The target is DUF724 domain-containing protein 4-like from Camelina sativa, possibly just one domain of it.

Target sequence: MTLILYTIKAILIVDVPPPGSGEDIVLPFTKTLDYWKEYELSEFYNRIPQRPHFRPLFYSLGIFREWVALSLTMTFIELTKIVDDIGEDTPRSKLDGYKEASEMLEEHGFDVKAPLSRIKELLSVVKNGLKNIIEEQKGVEKDV

Starting nanobody, numbered sequentially rather than by an antibody scheme: EVQLVESGGGLVQAGGSLRLSCVASGIDIRFHFLAWYRQPPGNERDWVATIAGGLTKYADSVKGRFTVSRDNAKNTLYLQMNSLEPEDTATYYCWDFVRQIWGQGTLVTVSS

The two are predicted to dock like this:
């Protein structure tokens, strides 16, 4: 491991405020992109406000932290819209991807309780449907 | 398990074009922050291009010549490289900032 990589790891270790110390969130980056102003004034934000902490980004390279935070924010918006429209016919592979994305967002402090609960509910329906098909196949084999 | 697998590298003449692919498994690339890096012979890895949430960003050295894109149905990240120069010779890597994983790389050689 090169000295540069070791030094970067040491610099990226930063104390974060404990939970419940108030509403003061210390972000691992400074908001410099015009996107934040546009997002925070949007109708979507007014309906579904978010205050993610982005704490995992303290372990990322500083020059990309804001970009990663912006991409996570766009992912939250997209995931919210997708989950509003999914139903019981959604393939399991897509539901697994939505679940993984939701858990990633939760790690960064987004409130994803509603979409994650819906995804888990649909995953339960898919499993029960497969179980019922398997039970029907076993019944047919017994008759033979 | 999460894997990134690059392909499409090869030998090309200066001024030519090449398209690289990075096939992801174990993640949905729609929800990830992906980038291309390159490592010229004897040098460190340099950032090339990033795509995340419909946003793209490029290193100054490749702006106007390279285009990053994705095909969500194939779970694949692309790098379209046009007007290639000998200085573009490198091993190209796919990187996921969210999972902090690299692909194995694909070699691009640009001859003069």

All structures and binding outcomes here are computed, not measured.

## Variant 1: positions 53 and 99

In the presence of G to S at position 53 and R to K at position 99, predicted binding appears unaffected. In the binder's CDR2, S53 rests against target M74, which glycine only grazes. In CDR3, K99 keeps the positive charge and the salt bridge to target E100, and also packs against that residue. The starting design remains the baseline.

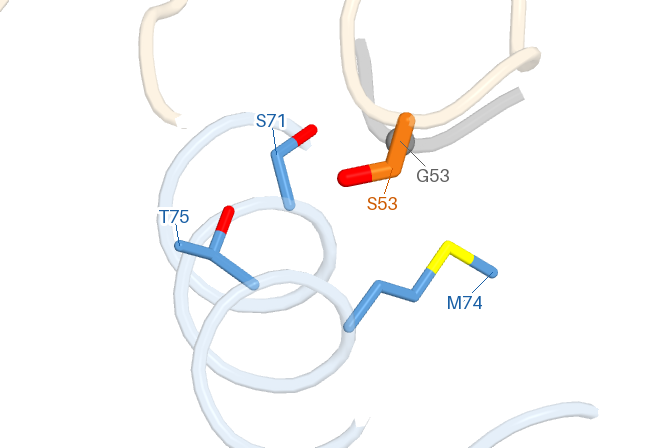
G to S at position 53 beside target S71, M74 and T75, with the old side chain gray, the new one orange and target residues blue. The close-ups each come from a single predicted structure, whose polar contacts are dashed; only those that persist from model to model count as bonds in the text.

## Variant 2: position 97

Once F to H at position 97 is made, the binder is expected to grip about as tightly as the baseline. This CDR3 phenylalanine lies against target F64 and V68, whereas the more polar histidine only brushes target S60. The contacts do not explain why losing that packing costs so little. The swap is not kept.

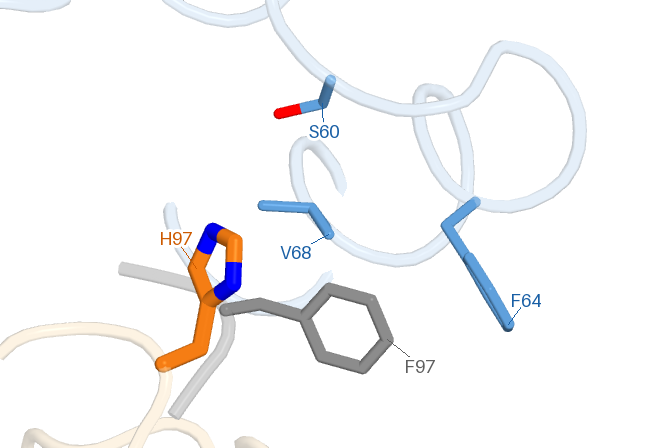
F to H at position 97, with target S60, F64 and V68.

## Variant 3: positions 57 and 98

Versus the baseline, a variant with K to N at position 57 and V to F at position 98 is predicted to bind far better. In CDR2, asparagine leans on target W67 as lysine does. In CDR3, valine reaches only target M104, but the larger ring spans V68, L72 and M104. Binder F33 and W95 also gain target F64 and binder F97 gains target L57, while F33 leaves target S71.

Filling a hydrophobic patch is a plausible cause, though the paired swaps cannot be separated here. Both enter the baseline.

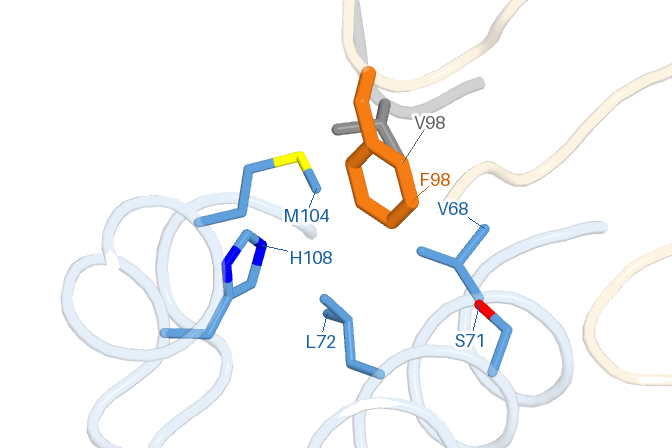
V to F at position 98, with target V68, L72 and M104.

## Variant 4: positions 31 and 53

Predicted affinity after F to I at position 31 and G to D at position 53 stands far below that of the baseline. F31, in the binder's CDR1, nestles among target T75, I82, Y98 and A101. Isoleucine keeps the last two and meets E78, but gives up T75 and I82. Binder D53 touches target M74 while bringing a negative charge close to target E78.

The binder shifts and sheds its newly gained contacts with target F64 and L57. Poorer filling, charge repulsion or both may be responsible, and neither swap is kept.

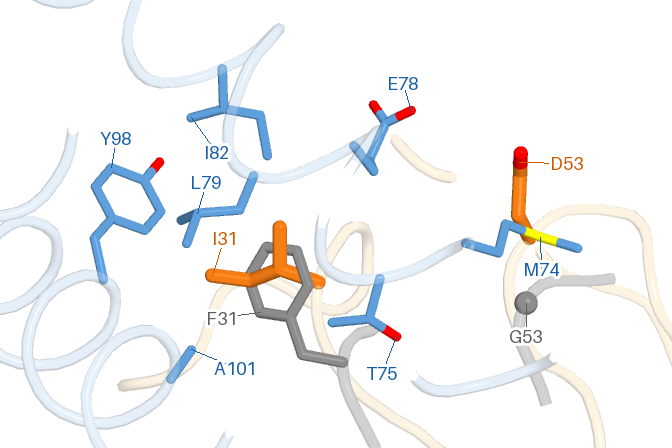
F to I at position 31 and G to D at position 53, with target M74, E78, I82 and Y98.

## Variant 5: positions 55 and 98

In comparison to the baseline, the binder carrying L to Y at position 55 and F to W at position 98 shows a large predicted loss of affinity. In the baseline, CDR2's L55 fits against target Y35, W67 and L70, and F98 covers its hydrophobic patch. Both replacements are bulkier and might crowd these sites, but the variant has no reliable modelled placement in which to check this. The baseline stays.

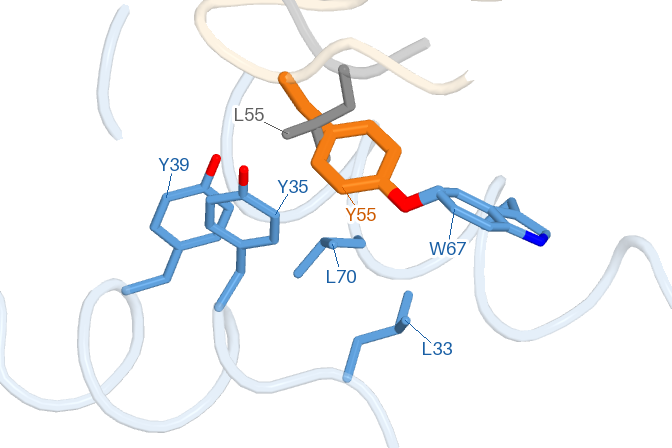
L to Y at position 55, with target Y35, W67 and L70.

## Variant 6: position 53

In the presence of G to Q at position 53, predicted binding appears enhanced. Where glycine hardly reaches target M74, glutamine lies along S71 and M74 and hydrogen bonds to T75 and E78. Its uncharged amide can both donate and accept hydrogen bonds, and its length probably lets it reach polar partners beyond the methionine. Q53 joins the baseline.

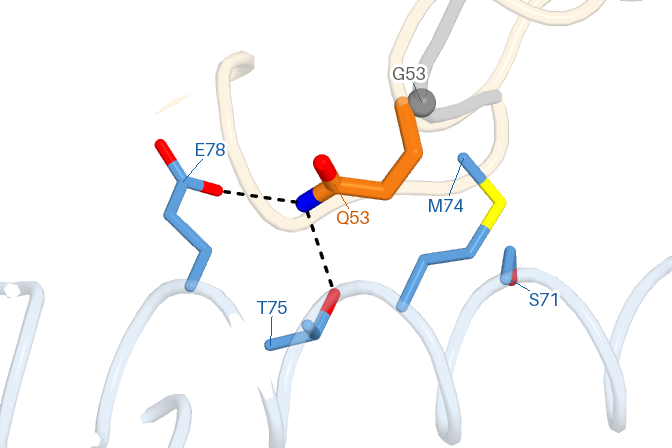
G to Q at position 53, with target S71, M74, T75 and E78.

## Variant 7: positions 53 and 98

Once Q to I at position 53 and F to N at position 98 are made, the binder is expected to grip far more loosely than the baseline. I53 packs against target M74 and E78 and makes a backbone hydrogen bond to S71, but the bonds to T75 and E78 are gone. N98 scarcely reaches target M104 and leaves V68 and L72.

The binder moves, and its H32 loses a hydrogen bond to target E100. Putting a greasy group by polar partners and a polar group on a greasy patch probably suits neither site. Both swaps are dropped.

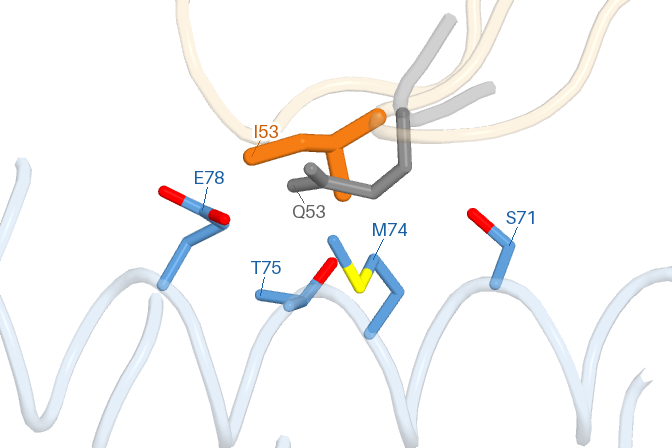
Q to I at position 53, with target S71, M74, T75 and E78.

## Variant 8: positions 97 and 98

Versus the baseline, a variant with F to V at position 97 and F to I at position 98 is predicted to bind far worse. Binder F97 touches target L57, S60 and V68, while valine only skims V68. I98 retains M104 alone of its three target partners, and the binder shifts. Both replacements are hydrophobic, so the likely shortfall is size and shape. Since histidine was tolerated at position 97 earlier, that ring cannot be assumed essential. The baseline is unchanged.

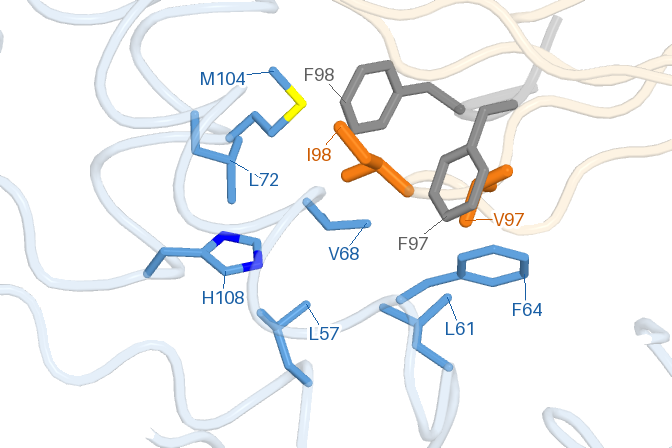
F to V at position 97 and F to I at position 98, with target L57, V68, L72 and M104.

## Variant 9: positions 52 and 55

Predicted affinity after A to G at position 52 and L to K at position 55 stands far below that of the baseline. Either residue at binder position 52 just grazes target S71. K55 keeps target Y35 and W67 but loses leucine's contacts with L70 and M74, and binder Q53 loses its bond to target T75. A charged tip may suit this nonpolar surface poorly, and glycine may loosen CDR2. Neither is carried forward.

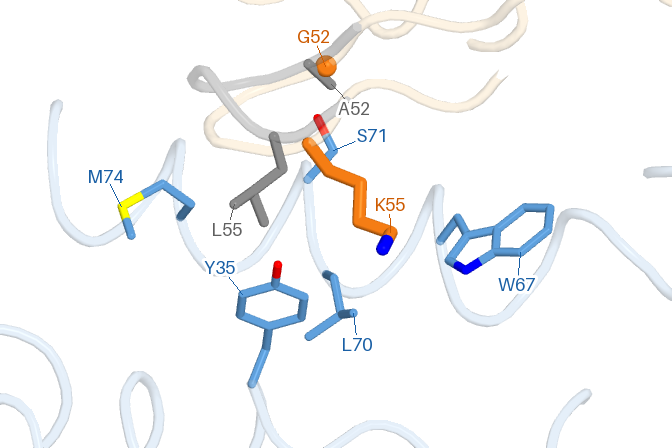
A to G at position 52 and L to K at position 55, with target Y35, W67, L70 and S71.

## Variant 10: positions 28 and 31

In comparison to the baseline, the binder carrying D to N at position 28 and F to I at position 31 shows a large predicted loss of affinity. CDR1's D28 is peripheral, just brushing target G97, whereas F31 is surrounded by target T75, I82, G97, Y98 and A101. The variant cannot be placed with confidence, so its contacts are unknown. Isoleucine at position 31 has now featured in two large losses, which casts suspicion on it without isolating it. The baseline stands.

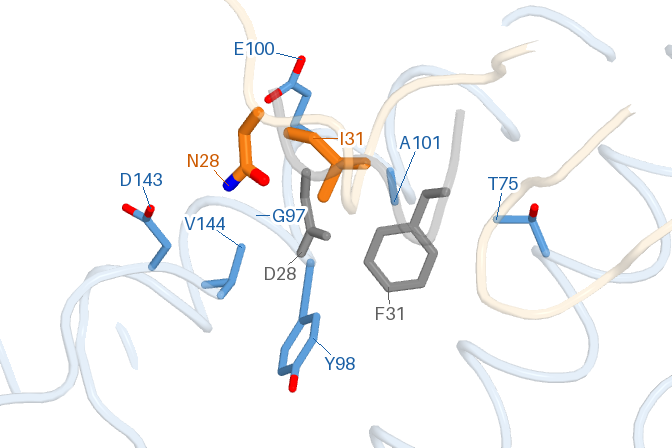
D to N at position 28 and F to I at position 31, with target T75, G97, Y98 and A101.

## Variant 11: positions 57 and 98

In the presence of N to M at position 57 and F to I at position 98, predicted binding appears greatly diminished. Binder M57 keeps target W67 and adds F64, although binder T50 loses F64. I98 holds target L72 and M104 but misses V68. Again, isoleucine seems unable to cover the whole patch, though methionine may share in the loss. Both swaps are set aside.

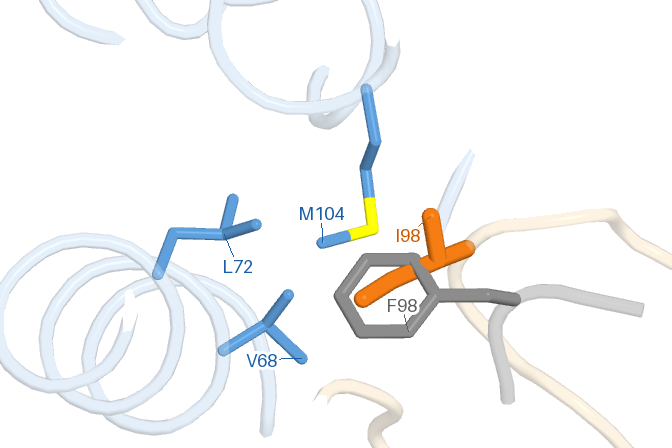
F to I at position 98, with target V68, L72 and M104.

## Variant 12: position 98

Once F to N at position 98 is made, the binder is expected to grip more loosely than the baseline. The small amide keeps only target M104, abandoning V68 and L72. CDR1 suffers too, as binder F31, H32 and F33 lose contacts with target G97, E100 and F64, respectively. This lone swap shows that F98 matters to the prediction, perhaps by seating the neighbouring loop as well as covering its own patch. F98 stays.

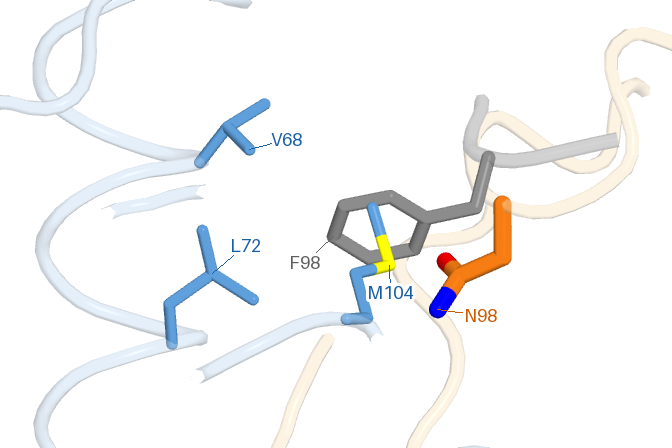
F to N at position 98, with target V68, L72 and M104.

## Variant 13: positions 54 and 56

Versus the baseline, a variant with G to K at position 54 and T to I at position 56 is predicted to bind better. Neither original CDR2 residue touches the target consistently, and nor does I56. K54, however, lays its long chain against target M74 and hydrogen bonds to target Y39. Binder W47 gains target W67, and binder L55 gains target S71. Lysine offers the more direct explanation, but isoleucine could help shape the loop. Both join the baseline.

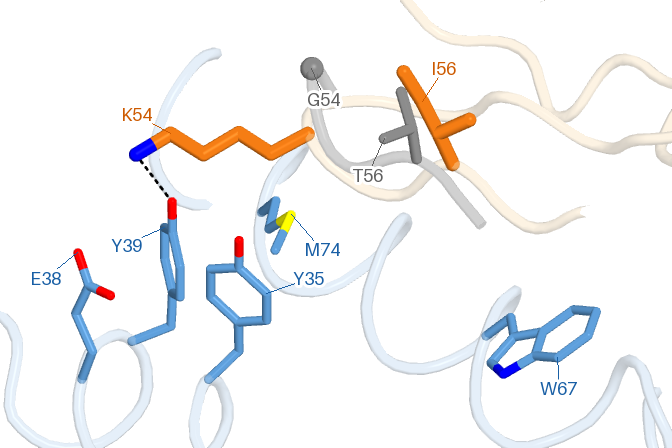
G to K at position 54 and T to I at position 56, with target Y39, W67 and M74.

## Variant 14: positions 53 and 98

Predicted affinity after Q to L at position 53 and F to N at position 98 stands far below that of the baseline. L53 packs against target M74 and T75 but cannot make glutamine's side-chain hydrogen bonds. N98 again reaches only target M104, and binder H32 loses its bond to target E100. The drop exceeds the earlier one for N98 alone, suggesting that both swaps contribute. Neither is kept.

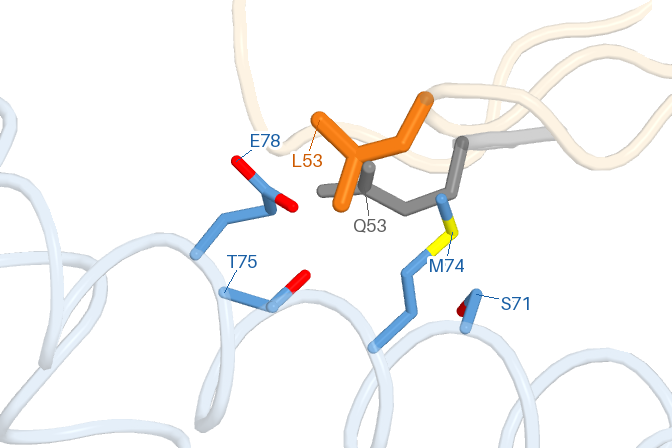
Q to L at position 53, with target S71, M74, T75 and E78.

## Variant 15: positions 52 and 57

In comparison to the baseline, the binder carrying A to G at position 52 and N to K at position 57 shows a large predicted loss of affinity. G52 loses alanine's faint contact with target S71, and the restored K57 leaves target W67 and only grazes F64. The binder shifts, and a new salt bridge from its R99 to target E107 evidently does not compensate. Both variants with G52 fare poorly, so the loss cannot be pinned on lysine. The baseline is retained.

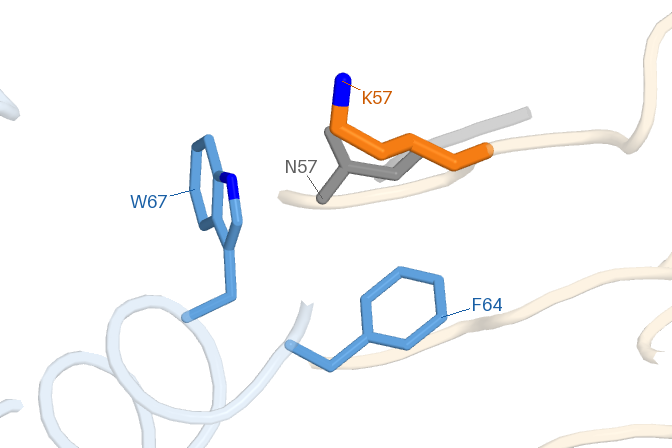
N to K at position 57, with target F64 and W67.

## Variant 16: position 53

In the presence of Q to L at position 53, predicted binding appears diminished. Leucine still touches target M74 and T75, but the hydrogen bonds to T75 and E78 disappear, as does the one between binder K54 and target Y39. Leucine is close to glutamine in size, so bulk alone seems insufficient here. Q53 stays.

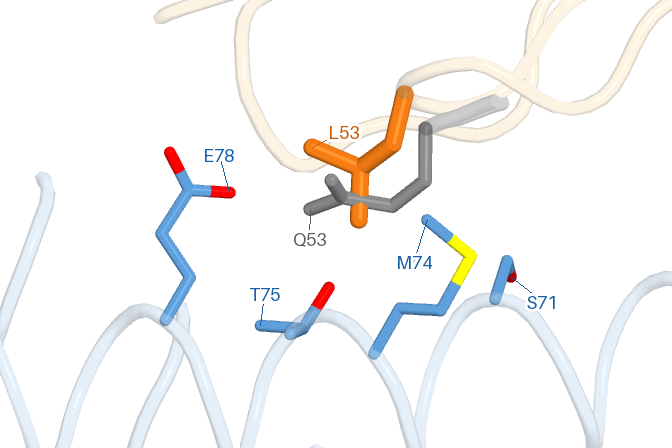
Q to L at position 53, with target S71, M74, T75 and E78.

## Variant 17: position 53

Once Q to S at position 53 is made, the binder is expected to grip more loosely than the baseline. Serine contacts only target M74, and binder K54 again loses its bond to target Y39. Although polar, serine is apparently too short to reach target T75 and E78, consistent with the lack of gain in the first variant. The swap is not adopted.

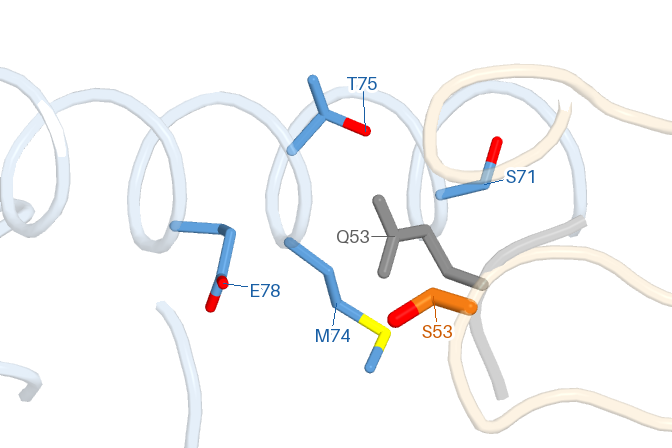
Q to S at position 53, with target S71, M74, T75 and E78.

## What the target wants

The best design is variant 13, which carries Q53, K54, I56, N57 and F98. It is predicted to bind far better than the starting nanobody, through a confidently modelled interface.

Final sequence: EVQLVESGGGLVQAGGSLRLSCVASGIDIRFHFLAWYRQPPGNERDWVATIAQKLINYADSVKGRFTVSRDNAKNTLYLQMNSLEPEDTATYYCWDFFRQIWGQGTLVTVSS

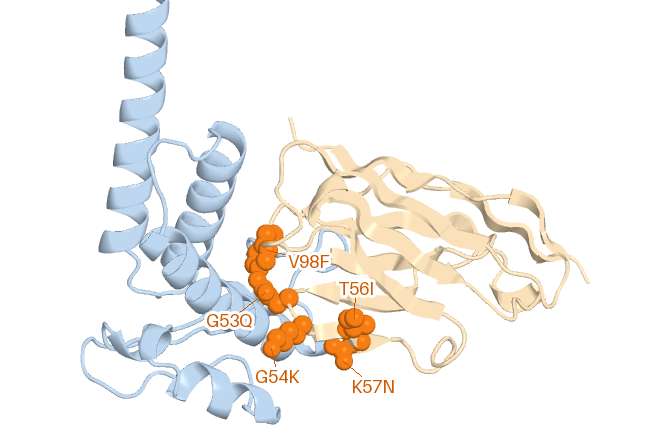
The final complex, with the target pale blue, the binder pale orange and side chains that differ from the start as orange spheres.

The predictions favor a broad hydrophobic fit across the target's helices, supported by well-placed polar groups. The clearest preferences are phenylalanine at binder position 98, covering target V68, L72 and M104, and a long, neutral amide at position 53, bonding to target T75 and E78.

Evidence from paired swaps also favors binder F31 near target I82 and Y98, L55 against target W67 and L70, K54 reaching target Y39, and keeping A52 and N57. Binder F33, Y37, W47, W95 and F97 gather around target F64, though position 97 tolerated histidine early on. At position 99, either arginine or lysine pairs with target E100.

The predictions disfavor short or purely hydrophobic side chains at position 53 and smaller ones at position 98. Less certainly, they argue against a negative charge near target E78, isoleucine at position 31, glycine at position 52, lysine at position 55, and enlarging positions 55 and 98 together.